Review of antibody Fv variants against a polymerase beta nucleotidyltransferase domain protein

The starting design is an antibody Fv modelled against a polymerase beta nucleotidyltransferase domain-containing protein from Betaproteobacteria. It sits on the target through all three VH loops, with support from CDR-L1 and CDR-L3.

Target: MINLDLLNELRRQIEILPIKTAYIFGSYATGTQTSDRDIDLLVITDDLSKIGAKAAFKPLGRKLNIKIDVLAISSAEFAAIDQTKEGFWSAVLKNAIPIKTE

Starting design: VH: QVQLVQSGAEVKKPGASVKVSCKGSGYDFKSYLVHWVRQAPGQRLEWIGEILPAFDYTKYNQKFKGRVTLTVDISASTAYMELSSLRSEDTAVYYCARMLYFPNGGGAFDIWGQGTLVTVSS VL: DVVMTQSPLSLPVTPGEPASISCRSSQSLLNNQGNNYLNWYLQKPGQSPQLLIYGASNRASGVPDRFSGSGSGTDFTLKISRVEAEDVGVYYCMQTLFKPYTFGQGTKVEIK

The two are predicted to dock like this:
Amino acid sequence: MINLDLLNELRRQIEILPIKTAYIFGSYATGTQTSDRDIDLLVITDDLSKIGAKAAFKPLGRKLNIKIDVLAISSAEFAAIDQTKEGFWSAVLKNAIPIKTE
Amino acid sequence: QVQLVQSGAEVKKPGASVKVSCKGSGYDFKSYLVHWVRQAPGQRLEWIGEILPAFDYTKYNQKFKGRVTLTVDISASTAYMELSSLRSEDTAVYYCARMLYFPNGGGAFDIWGQGTLVTVSS
Amino acid sequence: DVVMTQSPLSLPVTPGEPASISCRSSQSLLNNQGNNYLNWYLQKPGQSPQLLIYGASNRASGVPDRFSGSGSGTDFTLKISRVEAEDVGVYYCMQTLFKPYTFGQGTKVEIK
Repeated sequence: MINLDLLNELRRQIEILPIKTAYIFGSYATGTQTSDRDIDLLVITDDLSKIGAKAAFKPLGRKLNIKIDVLAISSAEFAAIDQTKEGFWSAVLKNAIPIKTE
Repeated sequence: QVQLVQSGAEVKKPGASVKVSCKGSGYDFKSYLVHWVRQAPGQRLEWIGEILPAFDYTKYNQKFKGRVTLTVDISASTAYMELSSLRSEDTAVYYCARMLYFPNGGGAFDIWGQGTLVTVSS
Repeated sequence: DVVMTQSPLSLPVTPGEPASISCRSSQSLLNNQGNNYLNWYLQKPGQSPQLLIYGASNRASGVPDRFSGSGSGTDFTLKISRVEAEDVGVYYCMQTLFKPYTFGQGTKVEIK
């Protein structure tokens, strides 16, 4: 069962940041999580550094008592992803739950 | 061809650290997770963790939390595993492996490094 | 952690005869799409492990068709229809559905 309150909190945080596209990925997206307390988030941003994007979600993680692991990439990096290969990106994007799309 | 080549065997004293390298060639190194697995004598294989090159994405087996650090040098197509505060029970062969993801079967290690023996003895 | 249990742990075989190895997991390895996240590896003497089977039943590239995998959920089997001398080594099952990823104890296959 997807936690709608969690999704709404994530959307709210994403909407106030310069983030173009965001997905939930990993075990939460595939339904294999061992708890709701460990969330993997993919964000596409050209205006936040990778460190800045990770830091932007730490207060929300503390508020909700969850660990939010942020993977941040640029628009150019996202456009260069080859989903036809049997690598990390094909697995991530196959099952990702979109939170925001441009 | 596609291969992973690891650094040579190490002998360490308890309390020291070891850093094992794993160089990938013949494929797009940055597009695949590199995993680390060890095999102590007479013991089953044990997953240590994973790292995605270029993206500061790591996950660790909680058993090793605080003692293991995974890093990557993209320009050298090389992954590293550093294990600190070594104990005699850390004596093992350490492997790196590439994970492929299959739509009908999840992840699997299709290419393994040759292994690096780390011996911890007083 | 998901516990993977193999049997037998030692399997002496005669060349030309079939062999069968069981792997049981403490949790179901089916994902929400009905795929089993169970792999089989062979570690030949002095070598690194090599992938034989992924997704419980799919042979990896270059693996002879005498190797087959079956099973679902918590119970899995690797079969070798006609054992050859080059098949000696330790066979491991591995699950990749839940982190940490976990392996079985290994089954040592040797010629008797």

Structures and outcomes are all computed: each effect reflects how a structure prediction model rates the interface, with no lab measurement. Numbering is sequential along each chain, and binder residues are marked VH or VL.

Target Phe88 is central, surrounded by VH Leu33, Leu52, Tyr57 and Tyr101. VH Ser31 and Tyr101 make main-chain hydrogen bonds with target Phe88 and Glu86, respectively. VH Phe55 covers a largely hydrophobic patch, and VH Lys59 pairs with target Asp40 and Asp69. The VL loops reach target Thr30, Thr32 and Asn95. This design is the first baseline, and any candidate that scores above the baseline replaces it.

1. VH Tyr32 to Arg, in CDR-H1, scores below the baseline. The tyrosine lies against target Glu86 and Gly87, whereas with arginine the Fv cannot be placed reliably. A positive charge might seem to suit the glutamate, but the flat ring probably fits this loop better.

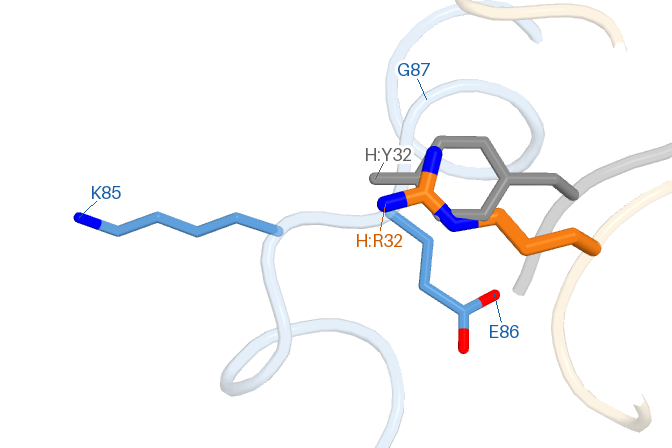
VH Tyr32 to Arg near target Lys85, Glu86 and Gly87, with the old side chain gray, the new one orange and target residues blue. Dashes in these pictures mark polar contacts in a single prediction; some don't hold up in repeat predictions, and the text doesn't count them.

2. VH Tyr32 to Val with VH Tyr57 to Ile is disfavored by the calculation. In the baseline, the first ring rests on target Glu86 and Gly87, and the second, in CDR-H2, on target Phe25 and Phe88. The candidate's placement is uncertain. Short, branched side chains may not reach these surfaces, though neither substitution can be blamed individually.

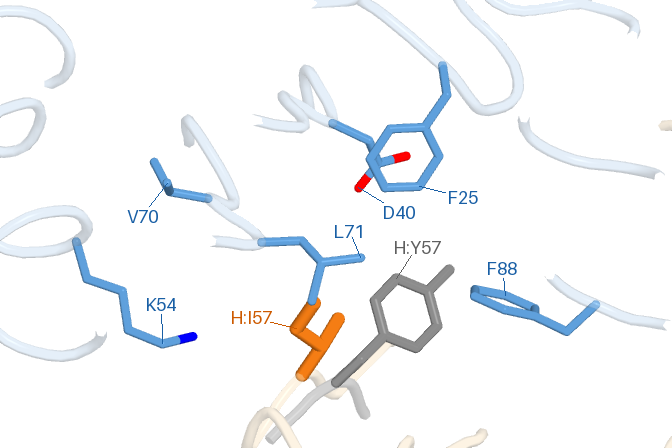
VH Tyr57 to Ile, with target residues including Phe25, Leu71 and Phe88.

3. VH Lys59 to Ile, in CDR-H2, is predicted to diminish binding. Lysine forms salt bridges with target Asp40 and Asp69, and no dependable complex emerges for the candidate. Isoleucine presumably leaves the acidic pair without a countercharge.

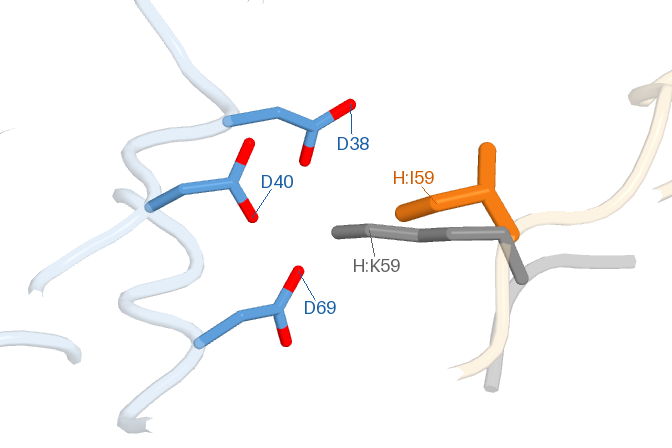
VH Lys59 to Ile beside target Asp38, Asp40 and Asp69.

4. VH Asp28 to Glu with VH Tyr32 to Arg, both in CDR-H1, scores below the baseline. The aspartate only grazes target Lys85, while the tyrosine covers target Glu86 and Gly87. The new arrangement is too uncertain to read. Arginine is already disfavored alone, and the longer acid does not rescue it.

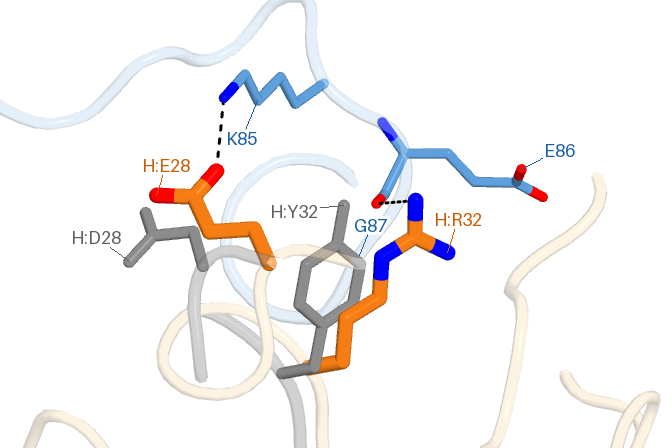
VH Tyr32 to Arg and VH Asp28 to Glu near target Lys85, Glu86 and Gly87.

5. The calculation disfavors VH Leu52 to Tyr, in CDR-H2. Leucine nestles against target Phe88 and Trp89, while the tyrosine candidate has no well-defined position on the target. The space beside these two rings may be too tight for a larger side chain with a polar tip.

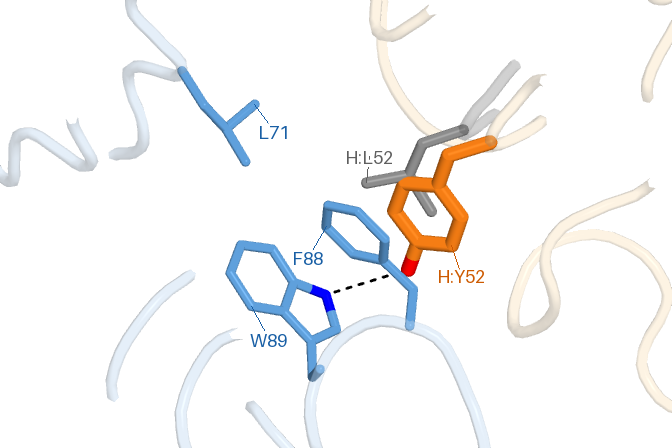
VH Leu52 to Tyr with target Leu71, Phe88 and Trp89.

6. VH Lys59 to Asn scores below the baseline. The salt bridges to target Asp40 and Asp69 again give way to an unreliable model. Since a polar and a hydrophobic replacement both fall short, lysine's charge and reach are probably what matter.

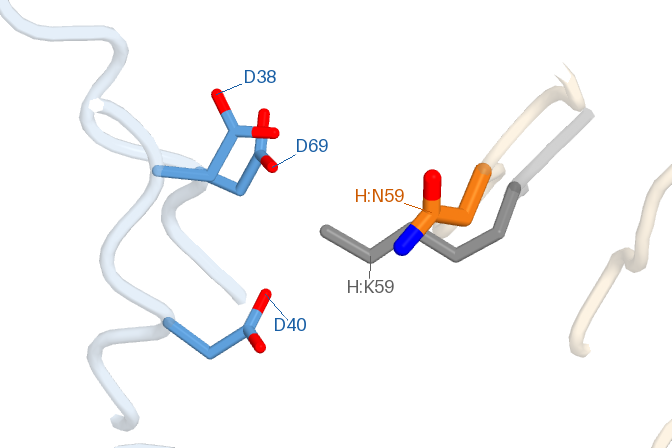
VH Lys59 to Asn beside target Asp38, Asp40 and Asp69.

7. VH Asp56 to Asn, in CDR-H2, with VL Leu97 to Val, in CDR-L3, is predicted to diminish binding. The original residues touch target Lys54 and Thr32, respectively, and the new contacts cannot be assigned. Removing a negative charge beside a lysine is a plausible cost, but the valine could also contribute.

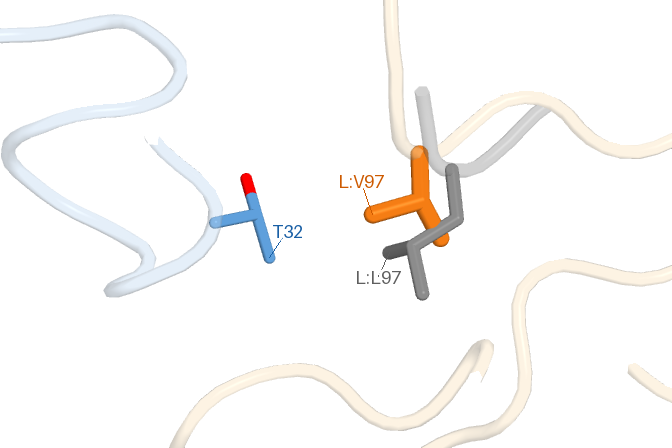
VL Leu97 to Val next to target Thr32.

8. VH Phe55 to Tyr with VH Tyr57 to Phe is disfavored by the calculation. In the baseline, VH Phe55 meets target Leu71, Ile73, Glu77 and Trp89, and VH Tyr57 meets target Phe25 and Phe88. Moving a hydroxyl between these CDR-H2 rings leaves the docking in doubt. It may be unwelcome on the largely hydrophobic patch, missed at its old position, or both.

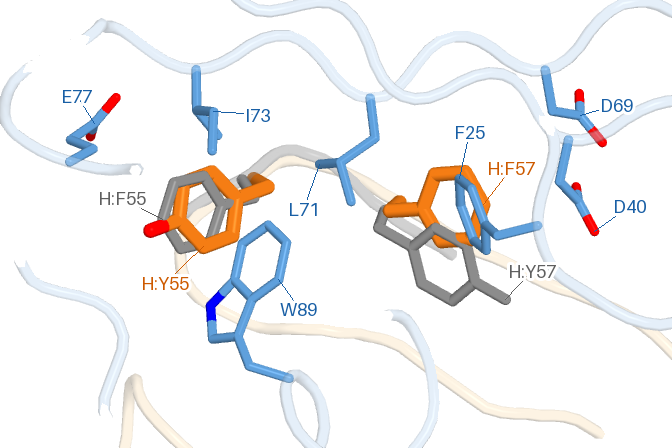
VH Phe55 to Tyr and VH Tyr57 to Phe, with target residues including Phe25, Leu71, Ile73 and Trp89.

9. VL Leu97 to Gly scores far above the baseline and is carried forward. Leucine's side chain leans on target Thr32, whereas glycine hydrogen bonds to it through the backbone, suggesting that removing bulk lets CDR-L3 settle closer. VH Asp56 gains a salt bridge with target Lys54, and VL Asn32 a hydrogen bond to the backbone of target Ala29. In exchange, VH Phe55 leaves target Leu71, VH Pro103 loses its backbone hydrogen bond to target Lys94, and VH Asp28 approaches the like-charged target Asp82.

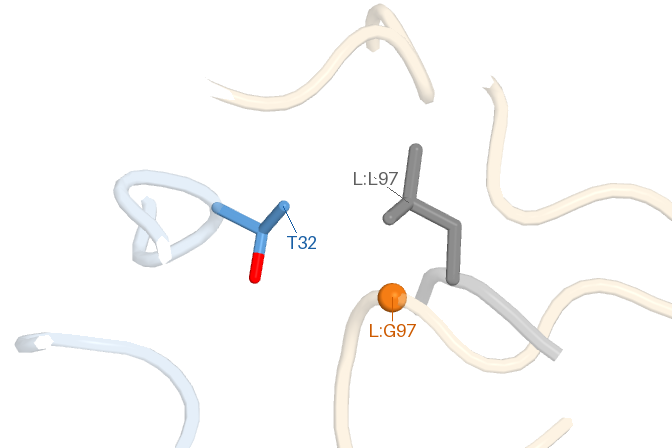
VL Leu97 to Gly next to target Thr32.

10. VH Asn104 to Asp, in CDR-H3, scores about level with the baseline and is not kept. Neither side chain holds a steady contact with the target. The hydrogen bond from VH Pro103 to target Lys94 returns without evident benefit, so it probably matters little.

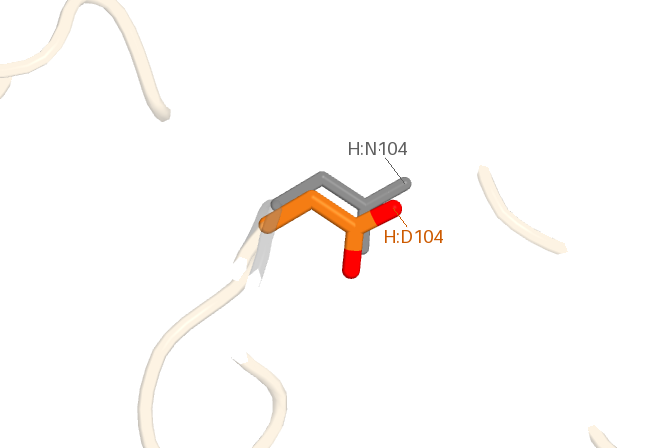
VH Asn104 to Asp, with no target residue close enough to be drawn.

11. VL Tyr37 to Leu, in CDR-L1, is favored by the calculation and joins the baseline. Tyrosine presses against target Thr32, while leucine only brushes it. No new contact explains the gain, although this threonine may simply be better accommodated with less bulk around it.

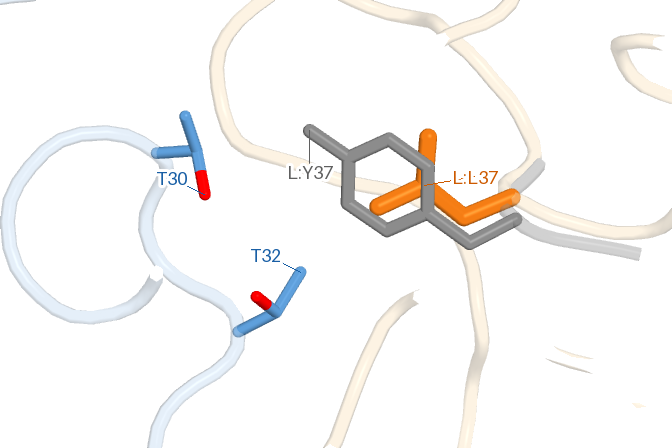
VL Tyr37 to Leu near target Thr30 and Thr32.

12. VH Asp28 to Asn with VH Leu100 to Val is predicted to boost binding, and both substitutions are kept. Asparagine replaces the like-charge encounter with target Asp82 by a hydrogen bond. In CDR-H3, valine only skims target Glu86 where leucine sits against it, and VH Tyr32 also loses touch with that glutamate. Relief of repulsion is a plausible explanation, but neither substitution is tested alone.

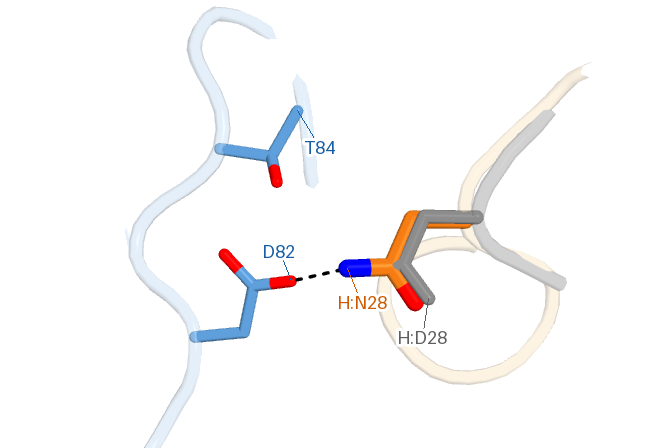
VH Asp28 to Asn near target Asp82 and Thr84.

13. VH Leu33 to Ile, in CDR-H1, scores below the baseline. Both isomers contact target Phe88. Elsewhere, VH Lys59 gains packing against target Asp69 and VH Asp56 loses packing against target Lys54. These shifts do not clearly explain the result, though branching nearer the backbone may fit the ring less well.

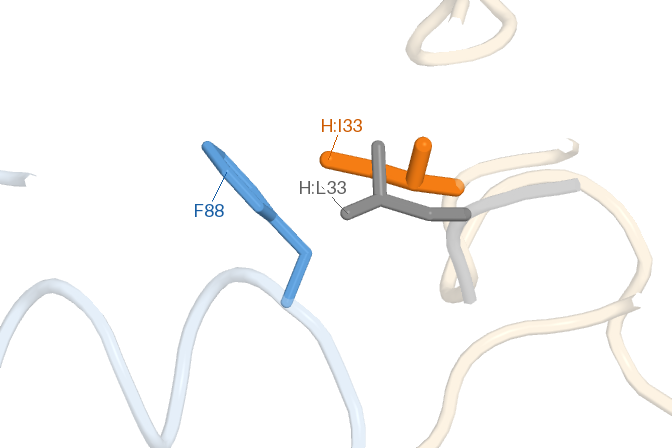
VH Leu33 to Ile beside target Phe88.

14. The calculation disfavors VH Tyr57 to Asn. In this baseline the tyrosine spans target Phe25 and Leu71, and asparagine retains only the latter. VH Leu52 also parts from target Trp89, and VH Asp56 loses its packing and salt bridge with target Lys54, although VH Phe55 picks up target Glu77. The large ring appears to help seat all of CDR-H2.

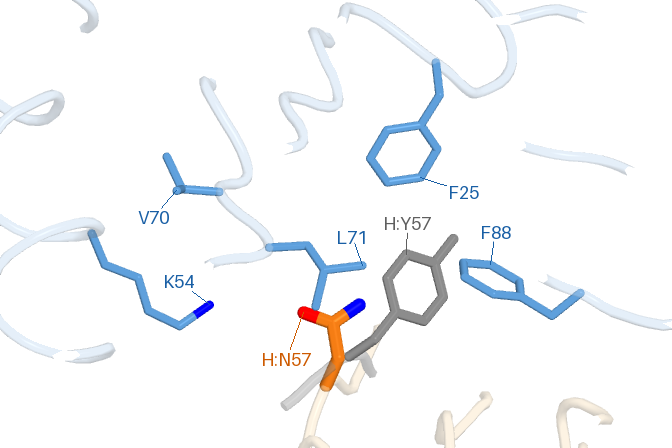
VH Tyr57 to Asn, with target residues including Phe25, Lys54 and Leu71.

15. VL Gly97 to Leu, a return to the starting residue, is predicted to diminish binding. Side-chain contact replaces the backbone hydrogen bond to target Thr32, and VL Asn32 loses its bond to the backbone of target Ala29. This mirrors candidate 9 and supports the inference that glycine permits both bonds.

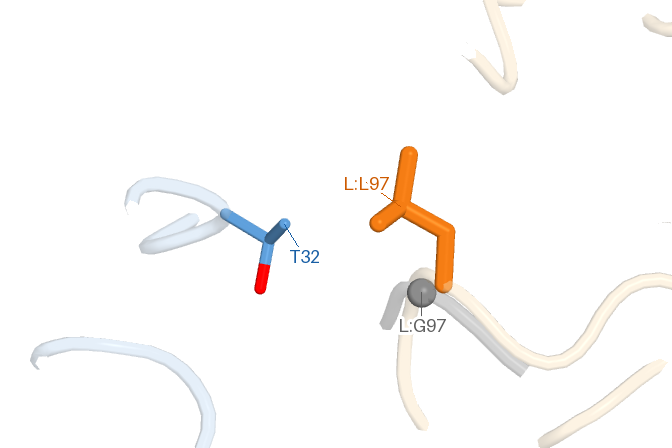
VL Gly97 to Leu next to target Thr32.

16. VL Gln33 to Glu, in CDR-L1, leaves predicted binding essentially unchanged and is not adopted. A hydrogen bond to target Asn95 is traded for a salt bridge with target Lys94. The two interactions seem to be of similar worth, perhaps because a charged group costs more to take out of water.

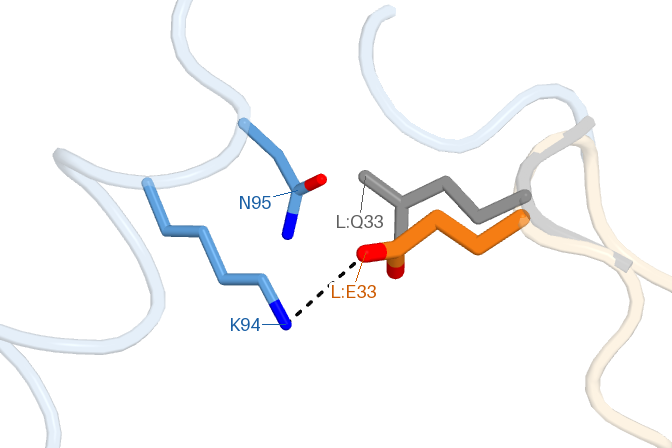
VL Gln33 to Glu near target Lys94 and Asn95.

17. VH Tyr101 to Asp with VH Phe102 to Met, both in CDR-H3, scores far below the baseline. The tyrosine bonds backbone to backbone with target Glu86 and lies against target Phe88 and Ala91, while the phenylalanine rests on that same glutamate. The candidate docks differently: its aspartate touches target Ser49 and Lys50 and hydrogen bonds to the backbone of target Lys50 and Ile51, and its methionine finds no lasting partner. The aromatic pair probably anchors the original placement, though their separate roles are unresolved.

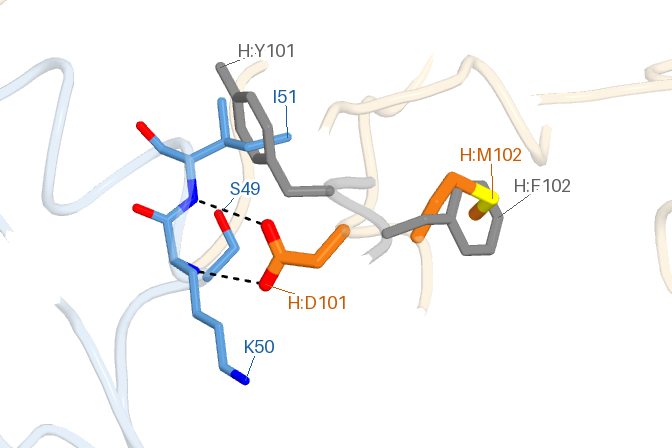
VH Tyr101 to Asp and VH Phe102 to Met near target Ser49, Lys50 and Ile51, with the old binder laid onto the new pose.

The best design overall is candidate 12, which carries VH Asp28 to Asn, VH Leu100 to Val, VL Tyr37 to Leu and VL Leu97 to Gly. It scores far above the starting design, and its interface is predicted with confidence.

Final design: VH: QVQLVQSGAEVKKPGASVKVSCKGSGYNFKSYLVHWVRQAPGQRLEWIGEILPAFDYTKYNQKFKGRVTLTVDISASTAYMELSSLRSEDTAVYYCARMVYFPNGGGAFDIWGQGTLVTVSS VL: DVVMTQSPLSLPVTPGEPASISCRSSQSLLNNQGNNLLNWYLQKPGQSPQLLIYGASNRASGVPDRFSGSGSGTDFTLKISRVEAEDVGVYYCMQTGFKPYTFGQGTKVEIK

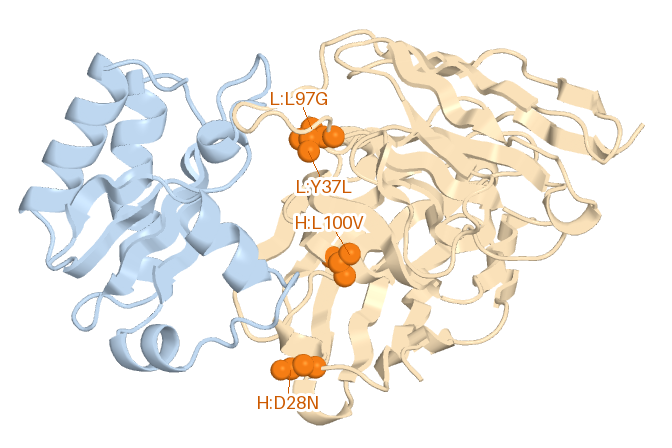
The whole final complex, with the target pale blue, the binder pale orange and side chains that differ from the start as orange spheres.

The predictions favor a closely fitted hydrophobic center over target Phe25, Leu71, Ile73, Phe88 and Trp89, supplied by VH Leu33, Leu52, Phe55 and Tyr57. Along the target loop from Glu86 to Phe88, they favor the rings of VH Tyr32, Tyr101 and Phe102, with main-chain hydrogen bonds from VH Ser31 and Tyr101. The evidence for VH Phe55, Tyr101 and Phe102 comes only from paired substitutions.

Around that center, they favor matched polarity: VH Lys59 facing target Asp40 and Asp69 and, less certainly, an acid at VH 56 facing target Lys54 and a neutral amide at VH 28 facing target Asp82. Near target Thr32 they favor less bulk, with glycine at VL 97 and leucine at VL 37. VL 33 and VH 104 tolerate either an amide or its acid. On these calculations, the changes to avoid are removing the VH aromatic rings, reshaping the leucines beside target Phe88, neutralizing VH Lys59 and crowding target Thr32.